Client: The target is phosphocarrier protein HPr from Eubacteriales.

Target sequence: METYKHLIISRDGLHARIAVYLAKICRDAESTVEVRNKERRANGKEVFSVMNLYANQGDELEFLVDGSDEEEILGQIAVFCGEYL

Starting nanobody: QVQLQESGGGLVQAGGSLRLSCAASGYSFSFNVMAWYRQAPGKEREFVAAITRNGTTDYADSVKGRFTISRDNAKNTVYLQMNSLKPEDTAVYYCAAFLRRGGVAEWYWGQGTQVTVSS

Structure prediction before any mutation:
Amino acid sequence: METYKHLIISRDGLHARIAVYLAKICRDAESTVEVRNKERRANGKEVFSVMNLYANQGDELEFLVDGSDEEEILGQIAVFCGEYL
Amino acid sequence: QVQLQESGGGLVQAGGSLRLSCAASGYSFSFNVMAWYRQAPGKEREFVAAITRNGTTDYADSVKGRFTISRDNAKNTVYLQMNSLKPEDTAVYYCAAFLRRGGVAEWYWGQGTQVTVSS
């Protein structure tokens, strides 16, 4: 298992289009991906689960990735977060 | 510990080129991701380009076709070739490296190098 924390700087936060992009990355993974915002937890492979994080600018997301490809997937998540969040 | 040192910044005329380099030290393995970000005065830091260990690249729309990121894993070094520079490319450019320590992954940042593009 590997973890990554990202502070959201995007003014729009984690809205529907961005949640779809994240879910596409996670669905291609062998690893499980959990995303946390404060006390909320989401399955990173499911768009509506991710949207229910209600993550906005200034919130800190935590990604928990566990599986055979966890290193590669977490790198892709980090690039995604830097580009869109 | 981990240190990133940028070089190659400076003053250049519009239409010109610069090549930035960023060398990492204090870490013996290749980073998962190396990236460039930039920050202009009064603006938020923005993504420029990233390259994975496997050579996959990603670019901000504003720099596609003009900038090329590359890496030399043996030297723990990332490069940014910037062509057809415009005044709007004026910014401090930061090198970043994504690596894991003890099961936690995070970005490590350089101190930045100034790029100024004059009209």

Consultant: All structures and effects here come from comparing computed predictions, and none is measured.

Client: With each chain numbered sequentially, what is the effect on binding of D58->H, in the binder's CDR2?

Consultant: D58 sits close to the target's E83, another negative charge. The predicted effect is strongly positive. H58 hydrogen-bonds to E83 and rests against both it and V79, so the gain probably comes from replacing repulsion with a compatible partner. This design becomes the template, the best so far and the base for further mutations.

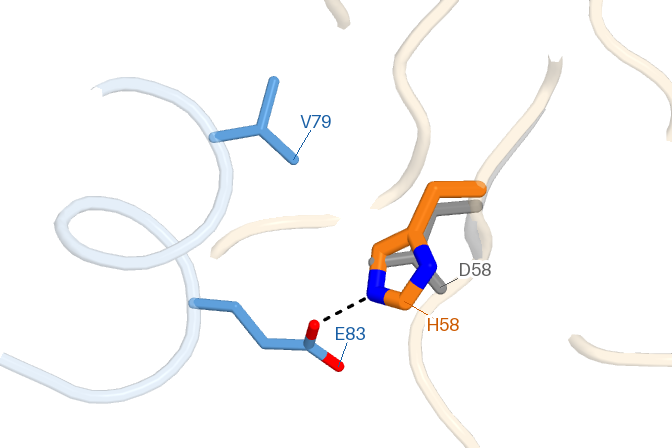
D58->H is shown with the old side chain in gray, the new one in orange, and target residues V79 and E83 in blue. Only one of the repeated predictions is pictured each time, with dashes for its possible hydrogen bonds; the text counts only contacts that most of the models share.

Client: Is binding preserved, improved or reduced after F98->Y in CDR3?

Consultant: F98 lies against the target's strand residue Y4 and helix residues L74, G75 and A78. Predicted binding is greatly reduced. No reliable bound arrangement emerges, perhaps because the added hydroxyl fits poorly in this largely nonpolar patch. F98 stays.

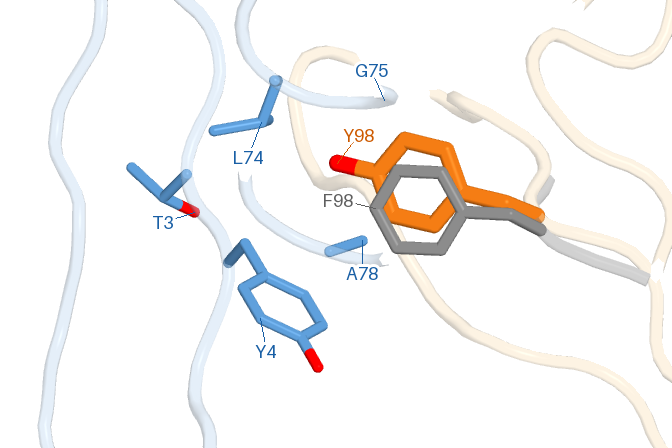
F98->Y is shown with target residues T3, Y4, L74, G75 and A78.

Client: Weaker or stronger: the binder with R100->H and A105->V, both in CDR3?

Consultant: R100 forms a salt bridge with target E2, and A105 shares a backbone hydrogen bond with target T3. Neither: predicted binding is about level, so the template stands. H100 hydrogen-bonds to E2 and touches L74, V105 meets Y4, and binder T52 and N54 bond to target E72. These gains may offset the loss of backbone bonds to T3 from binder positions 103 and 105, and of some packing by F98 and W107.

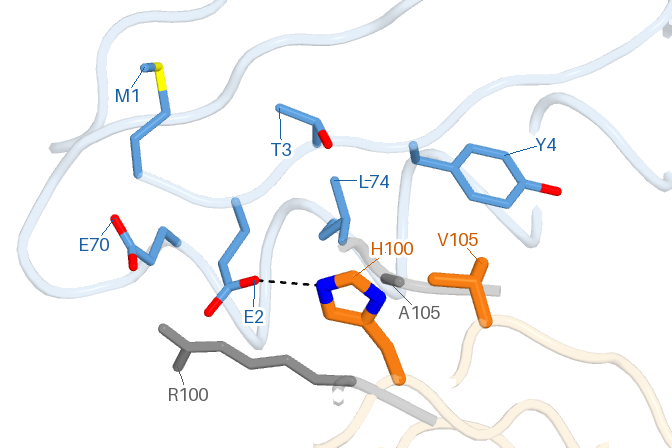
R100->H and A105->V are shown with target residues including E2, T3, Y4 and L74.

Client: After A105->K, does binding go down?

Consultant: A105 holds target T3 through its backbone. Yes, predicted binding goes down, and the mutation is dropped. K105 keeps that bond, adds a salt bridge to target E71 and touches L74, while CDR2 gains bonds to E72. However, binder G103 loses its bond to T3, and R100 its packing against E2. The long side chain may unsettle the loop, though the contacts do not clearly explain the decline.

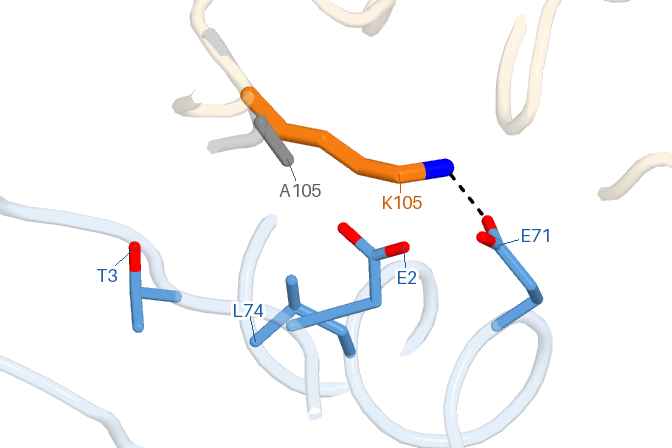
A105->K is shown with target residues E2, T3, E71 and L74.

Client: What does W107->P in CDR3 do to binding?

Consultant: W107 hydrogen-bonds to target Y4 and lies against Y4 and A78. The modelled effect is strongly negative, with no dependable placement of the binder. Proline lacks both the broad ring and the hydrogen-bond donor, and may distort the backbone too. W107 stays.

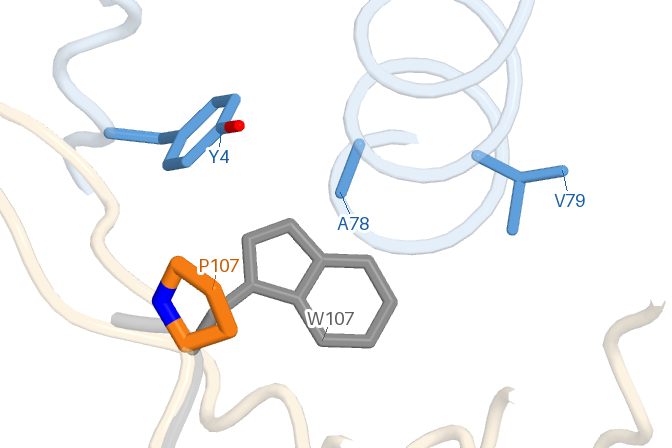
W107->P is overlaid on the template's pose, with target residues Y4, A78 and V79.

Client: Does F98->G preserve, improve or reduce binding?

Consultant: The F98 ring spans target Y4, L74, G75 and A78. Computed binding is sharply reduced, and the geometry of the complex becomes uncertain. Glycine presumably leaves a gap where the ring joins strand and helix. The template is unchanged.

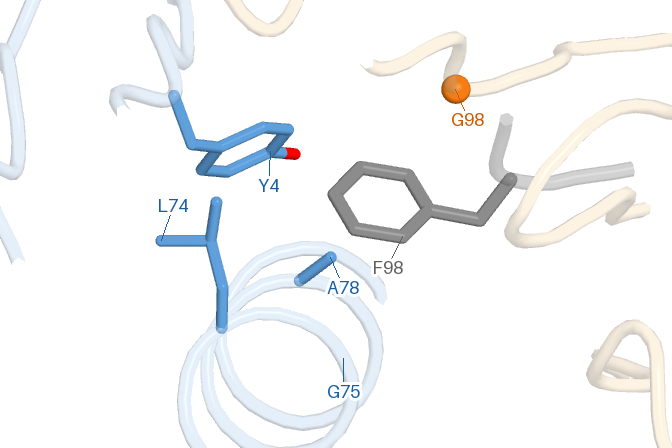
F98->G is shown with target residues Y4, L74, G75 and A78.

Client: Is the binder weaker or stronger with R53->Y in CDR2 plus A105->G?

Consultant: R53 makes a salt bridge with target E71, and A105 has its backbone bond to T3. Stronger, by prediction, and both mutations enter the template. Y53 makes no lasting contact, G105 keeps the T3 bond, and binder R100 now leans on E71. Glycine might let CDR3 settle better, or removing R53 might free E71 for R100, but neither mutation can be credited separately.

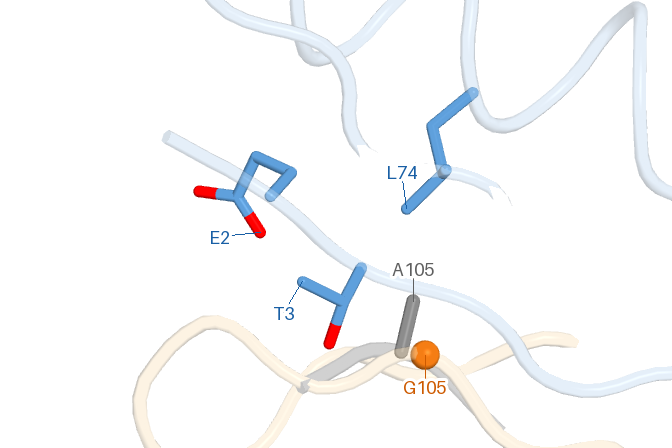
A105->G is shown with target residues E2, T3 and L74.

Client: Does binding drop after T52->F in CDR2?

Consultant: T52 only grazes target E72. No, predicted binding rises instead. F52 lies against Q76 and V79 on the target helix, and binder W107 also reaches V79. The larger, nonpolar ring probably covers surface that threonine leaves open. F52 joins the template.

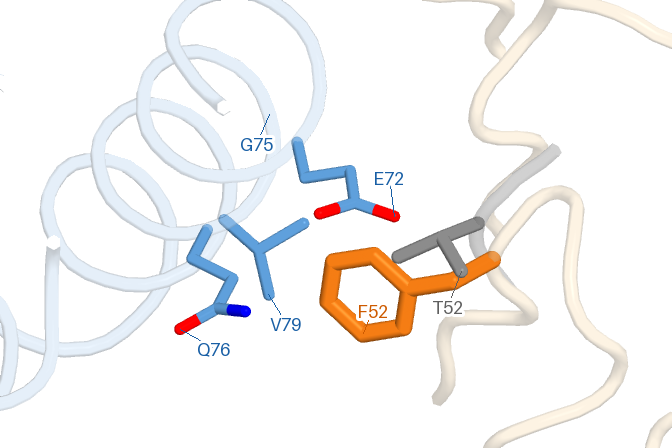
T52->F is shown with target residues E72, G75, Q76 and V79.

Client: What is the effect of R100->H on its own?

Consultant: In this template, R100 touches target E2, E71 and L74, forming salt bridges with both glutamates. The predicted effect is neutral. H100 touches the same residues and hydrogen-bonds to E2, which suggests that the salt bridges are replaceable. The template keeps R100.

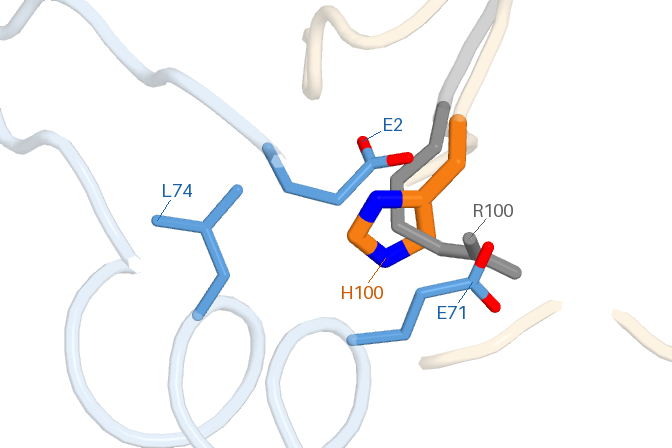
R100->H is shown with target residues E2, E71 and L74.

Client: Following W107->F, is binding preserved, improved or reduced?

Consultant: W107 now covers target Y4, A78 and V79, and hydrogen-bonds to Y4. Modelled binding is reduced, so tryptophan stays. F107 still meets Y4 and A78 but loses V79 and the hydrogen bond. New contacts from CDR1, N32 with the target's E71 backbone and V33 with V79, apparently cannot replace tryptophan's reach and ring NH.

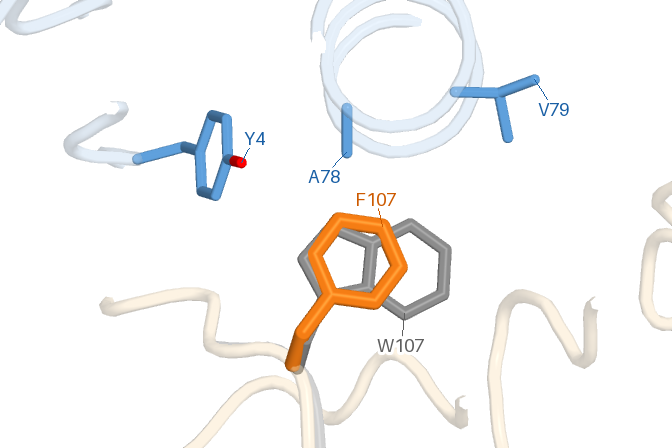
W107->F is shown with target residues Y4, A78 and V79.

Client: Weaker or stronger with F52->N?

Consultant: F52 rests on target Q76 and V79. Much weaker, in the prediction. N52 finds no consistent partner on the target. Like threonine, it seems too short and polar to cover this part of the helix. F52 remains.

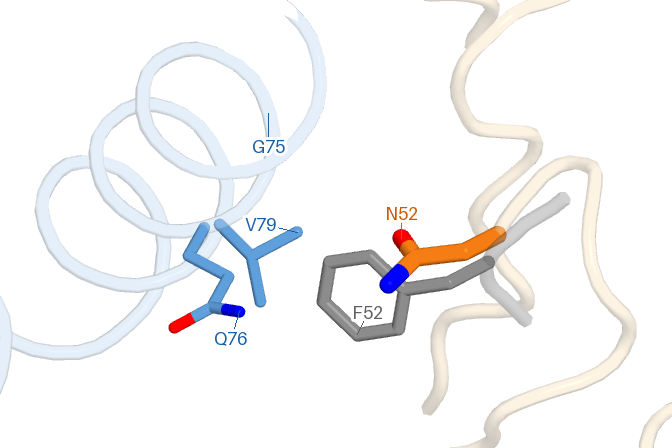
F52->N is shown with target residues G75, Q76 and V79.

Client: With F98->Y and G105->V together, does binding go down?

Consultant: F98 contacts target Y4, L74, G75 and A78, while G105 bonds to the T3 backbone. Yes, predicted binding falls steeply, and neither mutation is kept. Y98 hydrogen-bonds to the backbone of L74 and G75 but leaves Y4, and V105 retains the T3 bond. The new bonds may not repay the cost of burying a hydroxyl, though valine could share the blame.

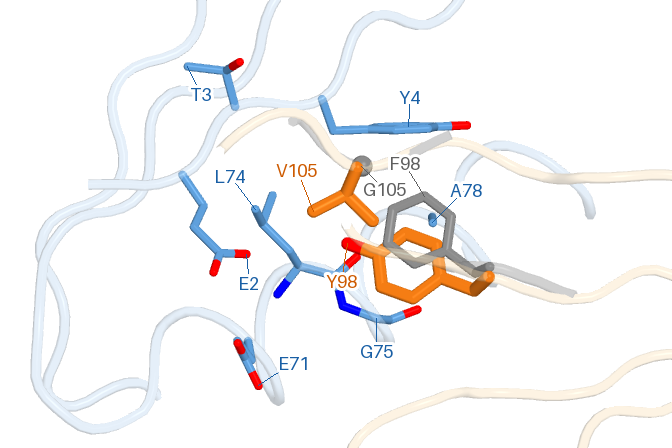
F98->Y and G105->V are shown with target residues including T3, Y4, L74, G75 and A78.

Client: What is the effect of pairing F52->H with F98->Y?

Consultant: F52 covers target Q76 and V79, and F98 sits between Y4 and the helix. The computed effect is strongly negative, leaving no trustworthy structure to read contacts from. Both rings become more polar, which plausibly harms packing, but their shares cannot be separated. The template stands.

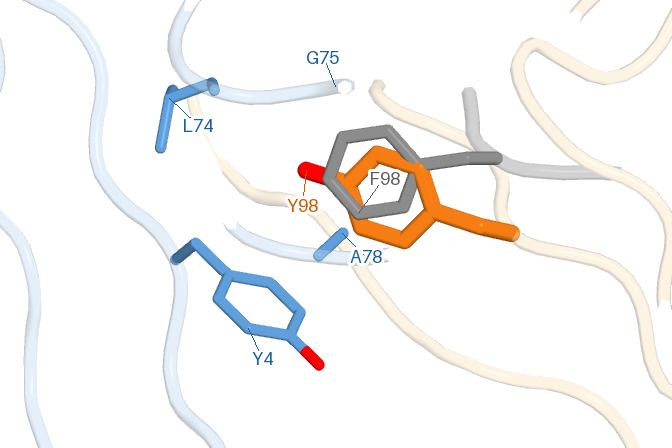
F98->Y is shown with target residues Y4, L74, G75 and A78.

Client: Is binding preserved, improved or reduced by A50->R in CDR2 together with F98->W?

Consultant: A50 touches target V79, and F98 touches Y4, L74, G75 and A78. Predicted binding is greatly reduced, and the binder has no well-defined position. Either larger side chain could crowd the helix. Neither is carried forward.

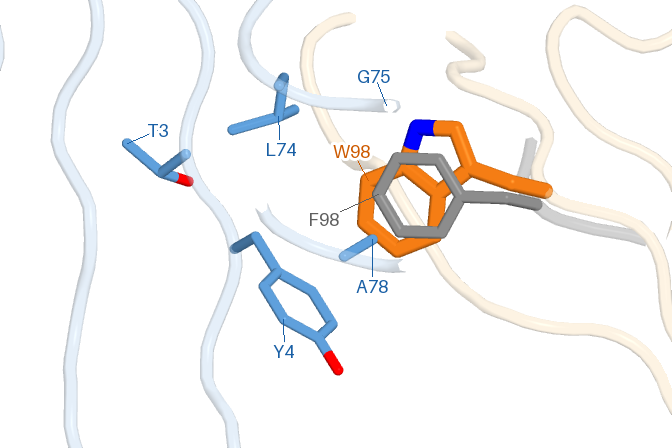
F98->W is overlaid on the template's pose, with target residues T3, Y4, L74, G75 and A78.

Client: Is the current template weaker or stronger with F98->Y alone?

Consultant: F98 again starts against target Y4, L74, G75 and A78. Weaker, as modelled, so phenylalanine stays. Y98 loses L74 but keeps the others, and binder V33 picks up V79. The hydroxyl again seems a poor fit. The decline is milder than with G105->V included, suggesting that valine adds a cost in that pairing.

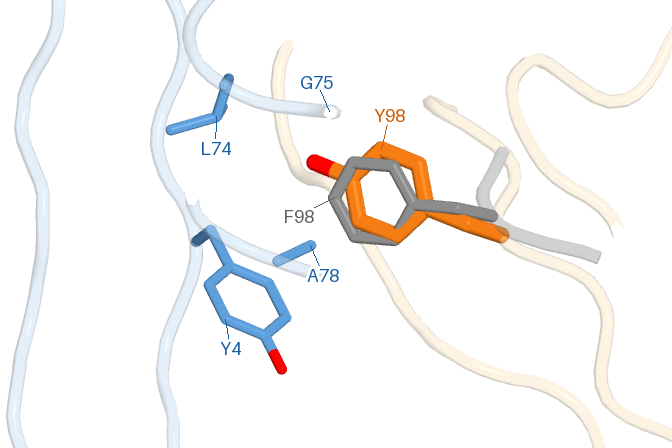
F98->Y is shown beside target residues Y4, L74, G75 and A78.

Client: After R100->N, does binding fall?

Consultant: R100 pairs with the charges of target E2 and E71 and touches L74. No, predicted binding stays about level. N100 contacts only E2, with a hydrogen bond, while binder N32 gains a bond to the E71 backbone and V33 meets V79. As with histidine, a polar contact to E2 may suffice. The template is unchanged.

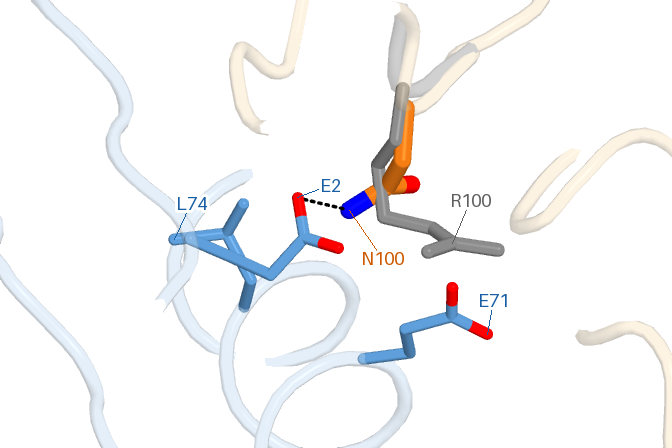
R100->N is shown with target residues E2, E71 and L74.

Client: Which design is best overall?

Consultant: The one carrying T52->F, R53->Y, D58->H and A105->G. It is predicted to bind far better than the start, with a confidently modelled interface.

Its sequence: QVQLQESGGGLVQAGGSLRLSCAASGYSFSFNVMAWYRQAPGKEREFVAAIFYNGTTHYADSVKGRFTISRDNAKNTVYLQMNSLKPEDTAVYYCAAFLRRGGVGEWYWGQGTQVTVSS

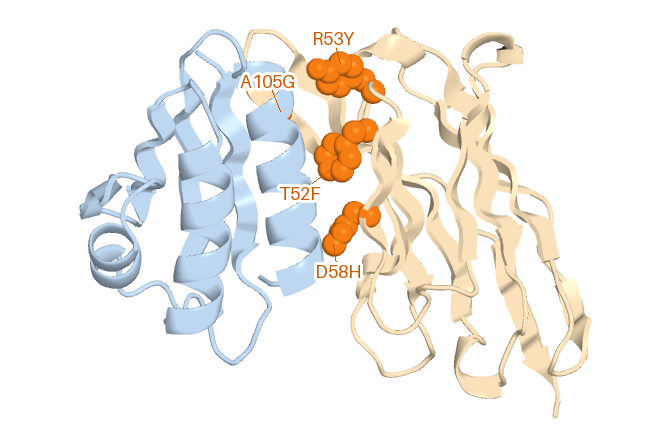
The whole final complex is shown with the target in pale blue, the binder in pale orange, and side chains that differ from the start as orange spheres.

Client: What does this target want from a binder?

Consultant: The predictions favor well-fitted aromatic rings over the target's helix and neighboring Y4. On the binder, that means phenylalanine at 98, tryptophan at 107 to pack and hydrogen-bond, and phenylalanine at 52 over Q76 and V79. Facing target E83, they favor histidine at 58 over a negative charge.

Binder position 100 tolerates arginine, histidine or asparagine, each making a polar contact with E2. The best design also holds the target's T3 backbone through G103 and G105, although the benefit of G105 appears only together with Y53.

The predictions argue against tyrosine or glycine at 98, proline or phenylalanine at 107, small polar residues at 52, lysine at 105, and the bulky combination of R50 and W98.